Designing a minibinder for a YceI-like protein

How does a small helical protein grip a beta sheet where nonpolar side chains lie among lysines and aspartates? That was the problem posed by this site on a lipid/polyisoprenoid-binding YceI-like domain-containing protein from Bacteroidota.

The target sequence was: MKPILILLGLLFCAQGVAQKYYTKTGKIDFEASVAAFEPVKASHQAVTAILDTDTGDLAILALVKGFRFRNALMEEHFNENYAESDQYPKATFKGNLANFSTDDLGEVKTYTANGTLNFHGQSQEITTKVKLRPEGSTHVLETAFSVAPETFGIEIPSVVSEKISKQINIDVVLTLIKK

The starting minibinder, 68 residues long, was: QSLLSSLLDSNSDDDDRAQFSLFDFIVDSGDDEAFDMFKEFLFNGDDNDDEAFASGLRDIARYVEANQ

Computed backbone of the complex, before any changes:
Amino acid sequence: MKPILILLGLLFCAQGVAQKYYTKTGKIDFEASVAAFEPVKASHQAVTAILDTDTGDLAILALVKGFRFRNALMEEHFNENYAESDQYPKATFKGNLANFSTDDLGEVKTYTANGTLNFHGQSQEITTKVKLRPEGSTHVLETAFSVAPETFGIEIPSVVSEKISKQINIDVVLTLIKK
Amino acid sequence: QSLLSSLLDSNSDDDDRAQFSLFDFIVDSGDDEAFDMFKEFLFNGDDNDDEAFASGLRDIARYVEANQ
């Protein structure tokens, strides 16, 4: 019975070998700049993401304190006064690539992704176009979309409201490695 | 190992880069079970419960330390 249980265990492991693509160095840039004022933008280059190719499910995790601004005071204000990153340490996206198939991984293809963006303790439904392309031994996933800070419970003080865009542009680039 | 201690310890003196290292450690270690735990945590966690999020990360880090 032991050899049969080992064989069945191996069969389950083989069936359980889901084709997963991941990154630990994903990039998210956001920009809330208003022309004629100091740029309001940040970059994060340590974003975690997993694409489950069995289901087309995509999860993205950014720890909020990883966003870098060129201006250190602006970065401090972002974390303390807007994101409140000690209380709300994460930004996540959880969604699905519609009509995803592993048969298309060898081609450049654009999917509609539907999912939930969580930030500052608030959840918002997001639909975005996701471009996935092969690049050497990796796959590059790119998407861009916009959100309003108010939908995440973030108030922009009136004294600075003309200097910060009411629409935040977000760009995501994930270089995915097959697990 | 100090990276795992940084994640488990909520002290503010840690390098910001250390707080992103649990997944890096899991991937670099080749621990497939830890990877699956992290994937399950990430996909199925309650994003509106930040205490559960922090607790889940600590549980995974403790598993990883215990199984080195």

Every structure and binding outcome here was predicted by computer, and none was measured.

1. We begin with the starting design as the current lead, and F to N at position 23. This helix 2 phenylalanine lay against target Y22, K24, T48 and I50. Compared with the lead, the mutant showed a loss of predicted affinity. It could not be placed reliably on the target, perhaps because a polar amide was a poor substitute for the ring in this setting.

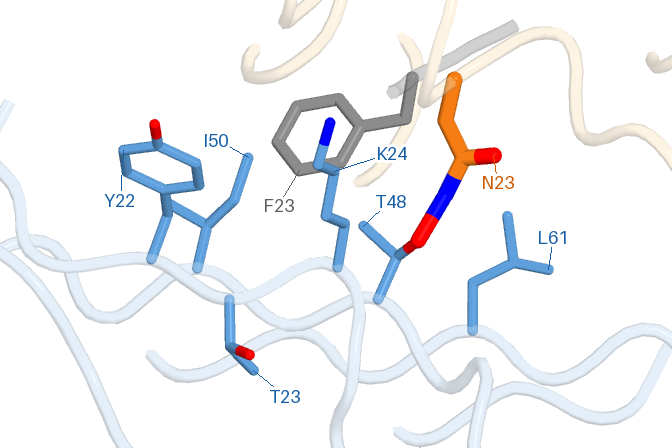
F to N at position 23 near target Y22, K24, T48 and I50, with the old side chain gray, the new one orange and target residues blue. Dashes in these pictures mark polar contacts in a single prediction; a bond that most other predictions lack is treated as absent in the text.

2. Next came Q to S at position 19, F to L at 20 and L to N at 42. In helix 2, Q19 and F20 grazed target L63, and F20 also A46. In helix 3, L42 rested on target I50, A59 and L61, with a backbone hydrogen bond to K94. With these mutations applied, binding was predicted to go down sharply. No dependable pose emerged. An amide on a nonpolar patch was a plausible cause, but no mutation was tested alone.

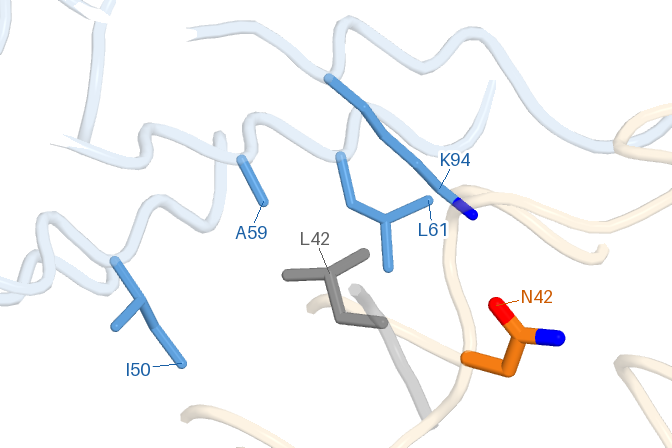
L to N at position 42, with target I50, A59, L61 and K94.

3. This mutant combined F to A at position 43, N to D at 48 and D to H at 50. F43 covered target I50, D57, L58 and A59, while loop residue N48 hydrogen-bonded to target N118 and S123. D50, in helix 4, touched target Y88 and P89 and formed a salt bridge with K90. On this prediction, the mutations made binding much weaker. The pose was uncertain, and either lost packing or altered polar pairing could have been responsible.

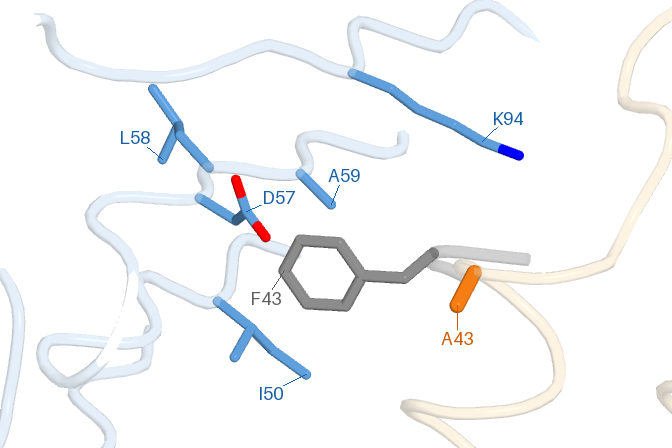
F to A at position 43, with target I50, D57, L58 and A59.

4. Now consider F to W at position 35, where the helix 3 ring sat among target K20, Y22, I50 and K179. The computed effect on binding was detrimental. Tryptophan kept all those partners but K179, while binder F23 lost target Y22 and K24. The larger ring probably disturbed the packing nearby.

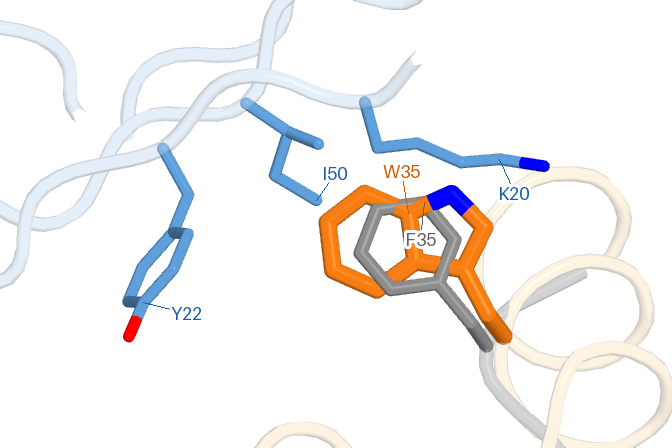
F to W at position 35, with target K20, Y22 and I50.

5. D to Y at position 16 changed a helix 2 residue that had no lasting contact with the target. Modelled engagement persisted about unchanged, and the lead stayed. The tyrosine reached target P89 and K90, but binder L42, F43 and D47 gave up contacts, which may have cancelled any benefit.

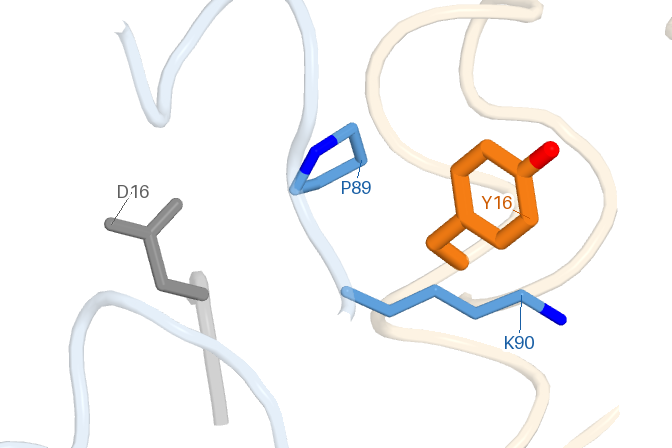
D to Y at position 16, with target P89 and K90.

6. K to F at position 39 replaced a helix 3 lysine that leaned on target I50 and K20, close to the latter's positive charge. In the model, the mutant appeared to bind more tightly, and it became the current lead. F39 kept both partners and added target D52 and D57. Elsewhere, binder F20 gained target L61 and A62, and binder D16 formed a salt bridge with target K90. The ring probably helped by removing charge repulsion while covering more of the sheet.

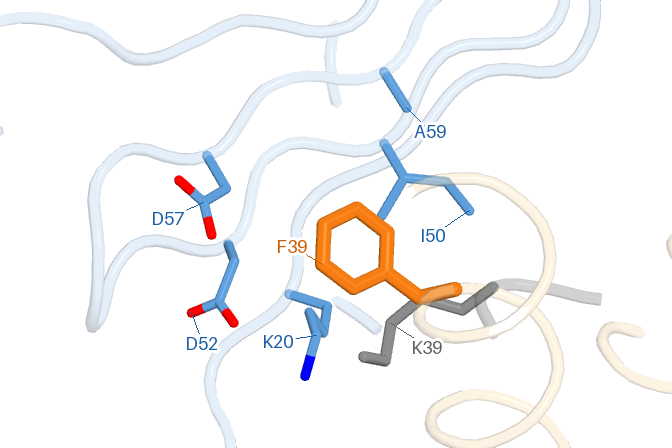
K to F at position 39, with target K20, I50, D52 and D57.

7. With F39 carried forward, the next mutation was F to W at position 20. The old ring now lay across target T48, L61, A62 and L63. Relative to the current lead, predicted affinity fell. Tryptophan retained only L63, and the salt bridge from binder D16 to target K90 disappeared. The bulkier ring seemingly could not settle into the same space.

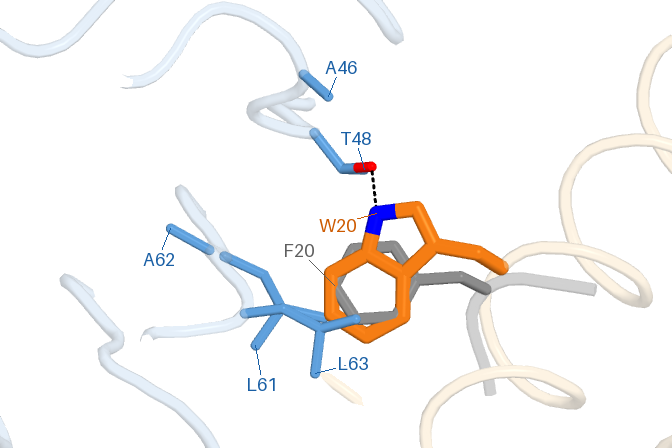
F to W at position 20, with target T48, L61, A62 and L63.

8. Then came L to F at position 42, D to Q at 47 and N to S at 48. L42 touched target A59 and L61 and made its backbone hydrogen bond to K94. In the loop, D47 hydrogen-bonded to target T92, touched N118 and paired with the charge of K94, while binder N48 hydrogen-bonded to N118. Binding was expected to go down. F42 kept A59 and L61 and added T92, but Q47 only brushed K94 and S48 held nothing steadily. Losing the loop's polar bonds was the likeliest cost, though it was not isolated.

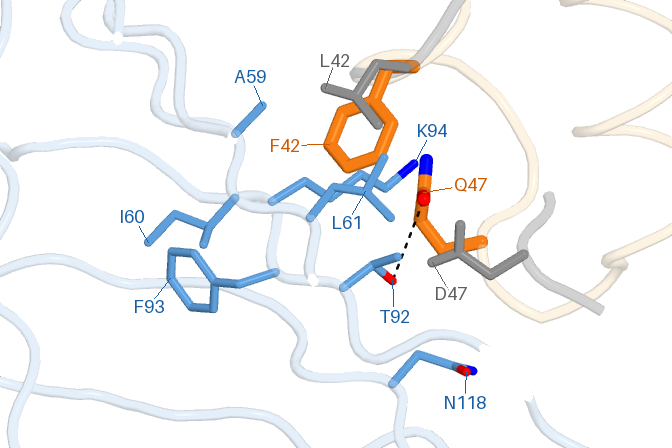
L to F at position 42 and D to Q at 47, with target A59, L61, T92, K94 and N118.

9. F to N at position 35 returned to the ring among target K20, Y22, I50 and K179. The prediction was for far weaker binding. Asparagine kept only K179, and the binder shifted on the target. Together with the tryptophan result, this suggested a spot suited to a nonpolar ring of phenylalanine's size.

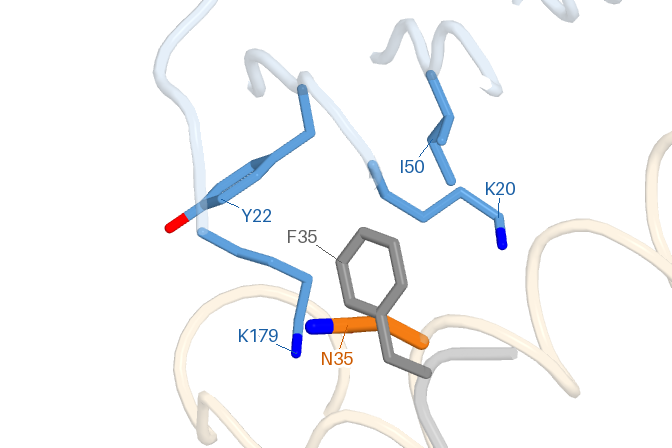
F to N at position 35, with target K20, Y22, I50 and K179.

10. Three rings changed together: F to H at position 20, F to Y at 35 and F to K at 53. F20 covered target T48 and L61 through L63, F35 sat against target K20, Y22, I50 and K179, and F53, in helix 4, skimmed target K90. The modelled effect was strongly detrimental, leaving no trustworthy pose. Each mutation added polarity, and K53 may have repelled K90, but their shares were unknown.

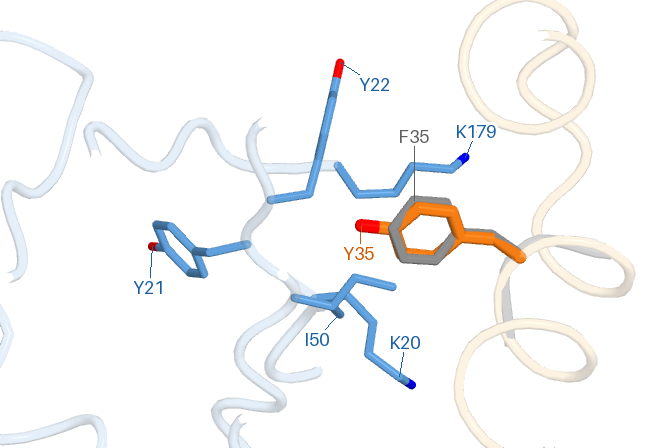
F to Y at position 35, with target K20, Y22, I50 and K179.

11. Another mutant carried F to V at position 23, D to L at 36 and F to K at 53. F23 touched target Y22, K24, T48 and I50, D36 formed a salt bridge with target K20, and F53 just reached target K90. Predicted engagement waned greatly, and the binder's placement was unresolved. A smaller side chain, a removed salt bridge and a new positive charge near lysines could all have contributed.

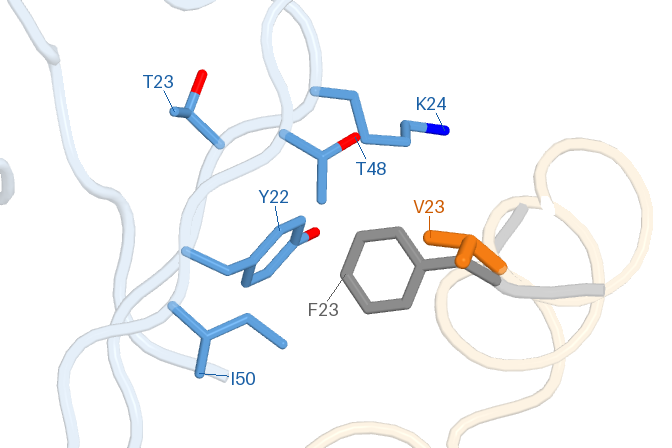
F to V at position 23, with target Y22, K24, T48 and I50.

12. Next were F to R at position 20, F to L at 23 and V to L at 64. F20 lay on target T48 and L61 through L63, and F23 on target Y22, K24, T48 and I50. V64, in helix 4, had no regular target partner. As computed, the mutant appeared to bind less tightly. R20 hydrogen-bonded to the backbone of target A46 and touched L63, binder L23 kept only K24, and L64 remained unengaged. The new bond apparently did not repay the lost aromatic packing.

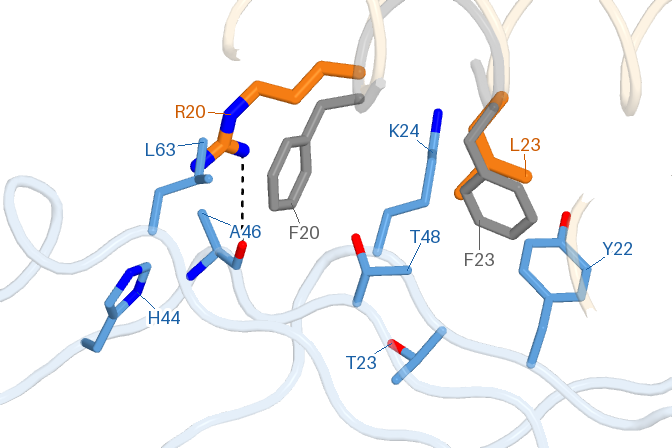
F to R at position 20 and F to L at 23, with target K24, A46, T48 and L63.

13. Now take D to Y at position 16, F to Q at 20 and F to L at 23. D16 touched target P89 and paired with K90. The two rings again shared target T48, with F20 extending toward target L63 and F23 toward target Y22. Compared with the current lead, this mutant showed a gain in predicted affinity, and all three mutations were carried forward. Y16 lay on target L63, K65 and G66, Q20 hydrogen-bonded to the backbone of target A46 and touched L63, and L23 met target L61 and L63. Helix 2 seemed to have regrouped around L63. Y16 alone had been neutral in the starting design, and L23 had appeared in a losing mutant, so the benefit may have depended on the combination.

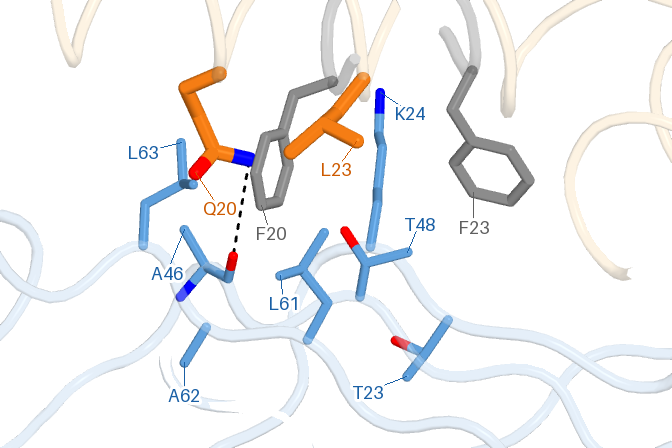
F to Q at position 20 and F to L at 23, with target A46, T48, L61 and L63.

14. F to G at position 43 replaced the helix 3 ring that now rested on target D57, L58 and K94. With this mutation, computed binding went down. Glycine scarcely reached K94, the binder shifted, and its L42 and G45 lost their backbone hydrogen bonds to that lysine. A substantial side chain probably steadied this end of the helix, where glycine could add flexibility.

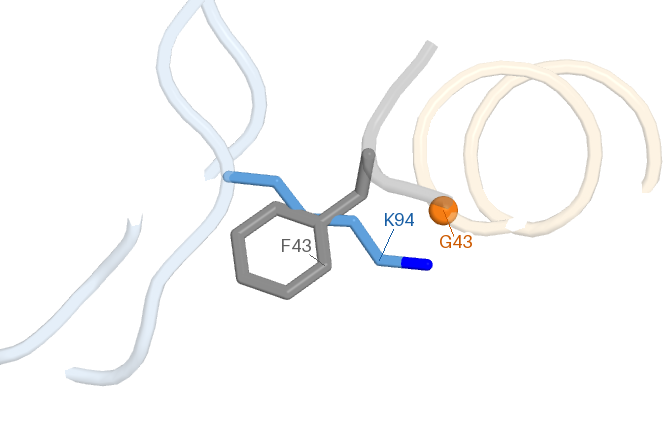
F to G at position 43, with target K94.

15. L to A at position 23 shortened the side chain touching target L61 and L63. On this prediction, binding was about the same, and the lead kept its leucine. Alanine only grazed target T48, but binder V27, L42 and F53 picked up target K24, L61 and L63, respectively. Those contacts may have compensated, making bulk at position 23 dispensable in this design.

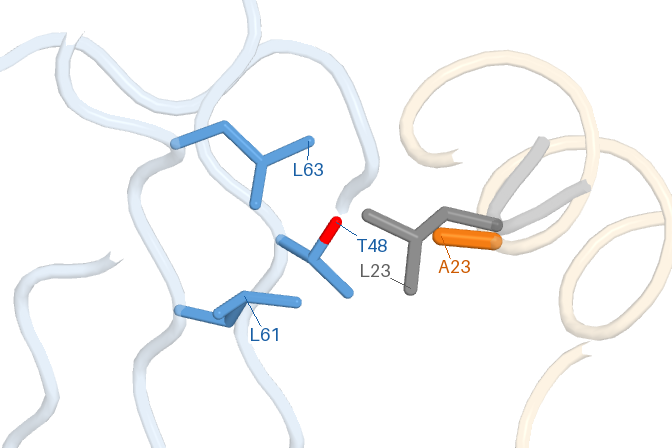
L to A at position 23, with target T48, L61 and L63.

16. This mutant joined F to M at position 43, G to I at 45 and S to D at 55. F43 touched target D57, L58 and K94, loop residue G45 made a backbone hydrogen bond to K94, and S55, in helix 4, had no stable target contact. The predicted effect was roughly neutral, so the lead was unchanged. M43 lay on target D57, A59 and K94, I45 preserved the backbone bond, and D55 found no partner. Methionine plausibly supplied the nonpolar bulk that glycine had lacked.

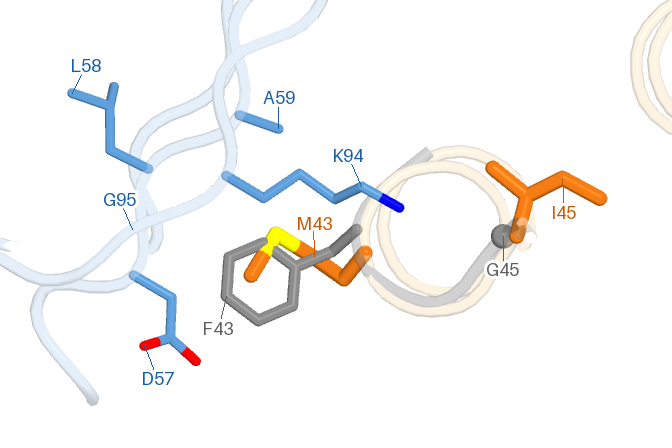
F to M at position 43 and G to I at 45, with target D57, L58, A59 and K94.

The best design overall was mutant 13, carrying Y16, Q20, L23 and F39. It was predicted to bind far better than the start, with a confidently modelled interface.

Its sequence was: QSLLSSLLDSNSDDDYRAQQSLLDFIVDSGDDEAFDMFFEFLFNGDDNDDEAFASGLRDIARYVEANQ

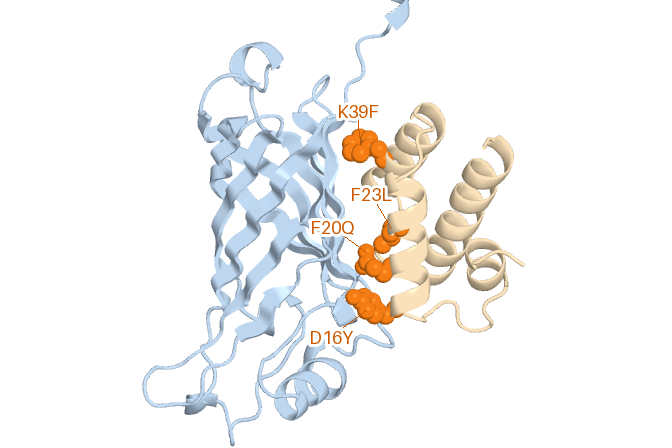
The final complex, with the target pale blue, the binder pale orange and side chains that differ from the start as orange spheres.

So what did this target want? In helix 3, the predictions favored broad nonpolar side chains: F35 against target Y22 and I50, F39 against target K20 and I50, and phenylalanine, or perhaps methionine, at 43 near target D57 and K94. In helix 2, they favored Y16, Q20 and L23 as a set around target L63, with alanine tolerated at 23.

Around that core, the favored design answered lysines with aspartates, pairing binder D28, D36, D47 and D50 with target K24, K20, K94 and K90, respectively. It also kept loop hydrogen bonds from D47 and N48 to target T92 and N118, although none of these polar residues was tested singly.

The predictions argued against lysine at 39, tryptophan at 20 or 35, asparagine at 23 or 35, and glycine at 43. Asparagine at 42 and lysine at 53 were also suspect, but were seen only alongside other mutations.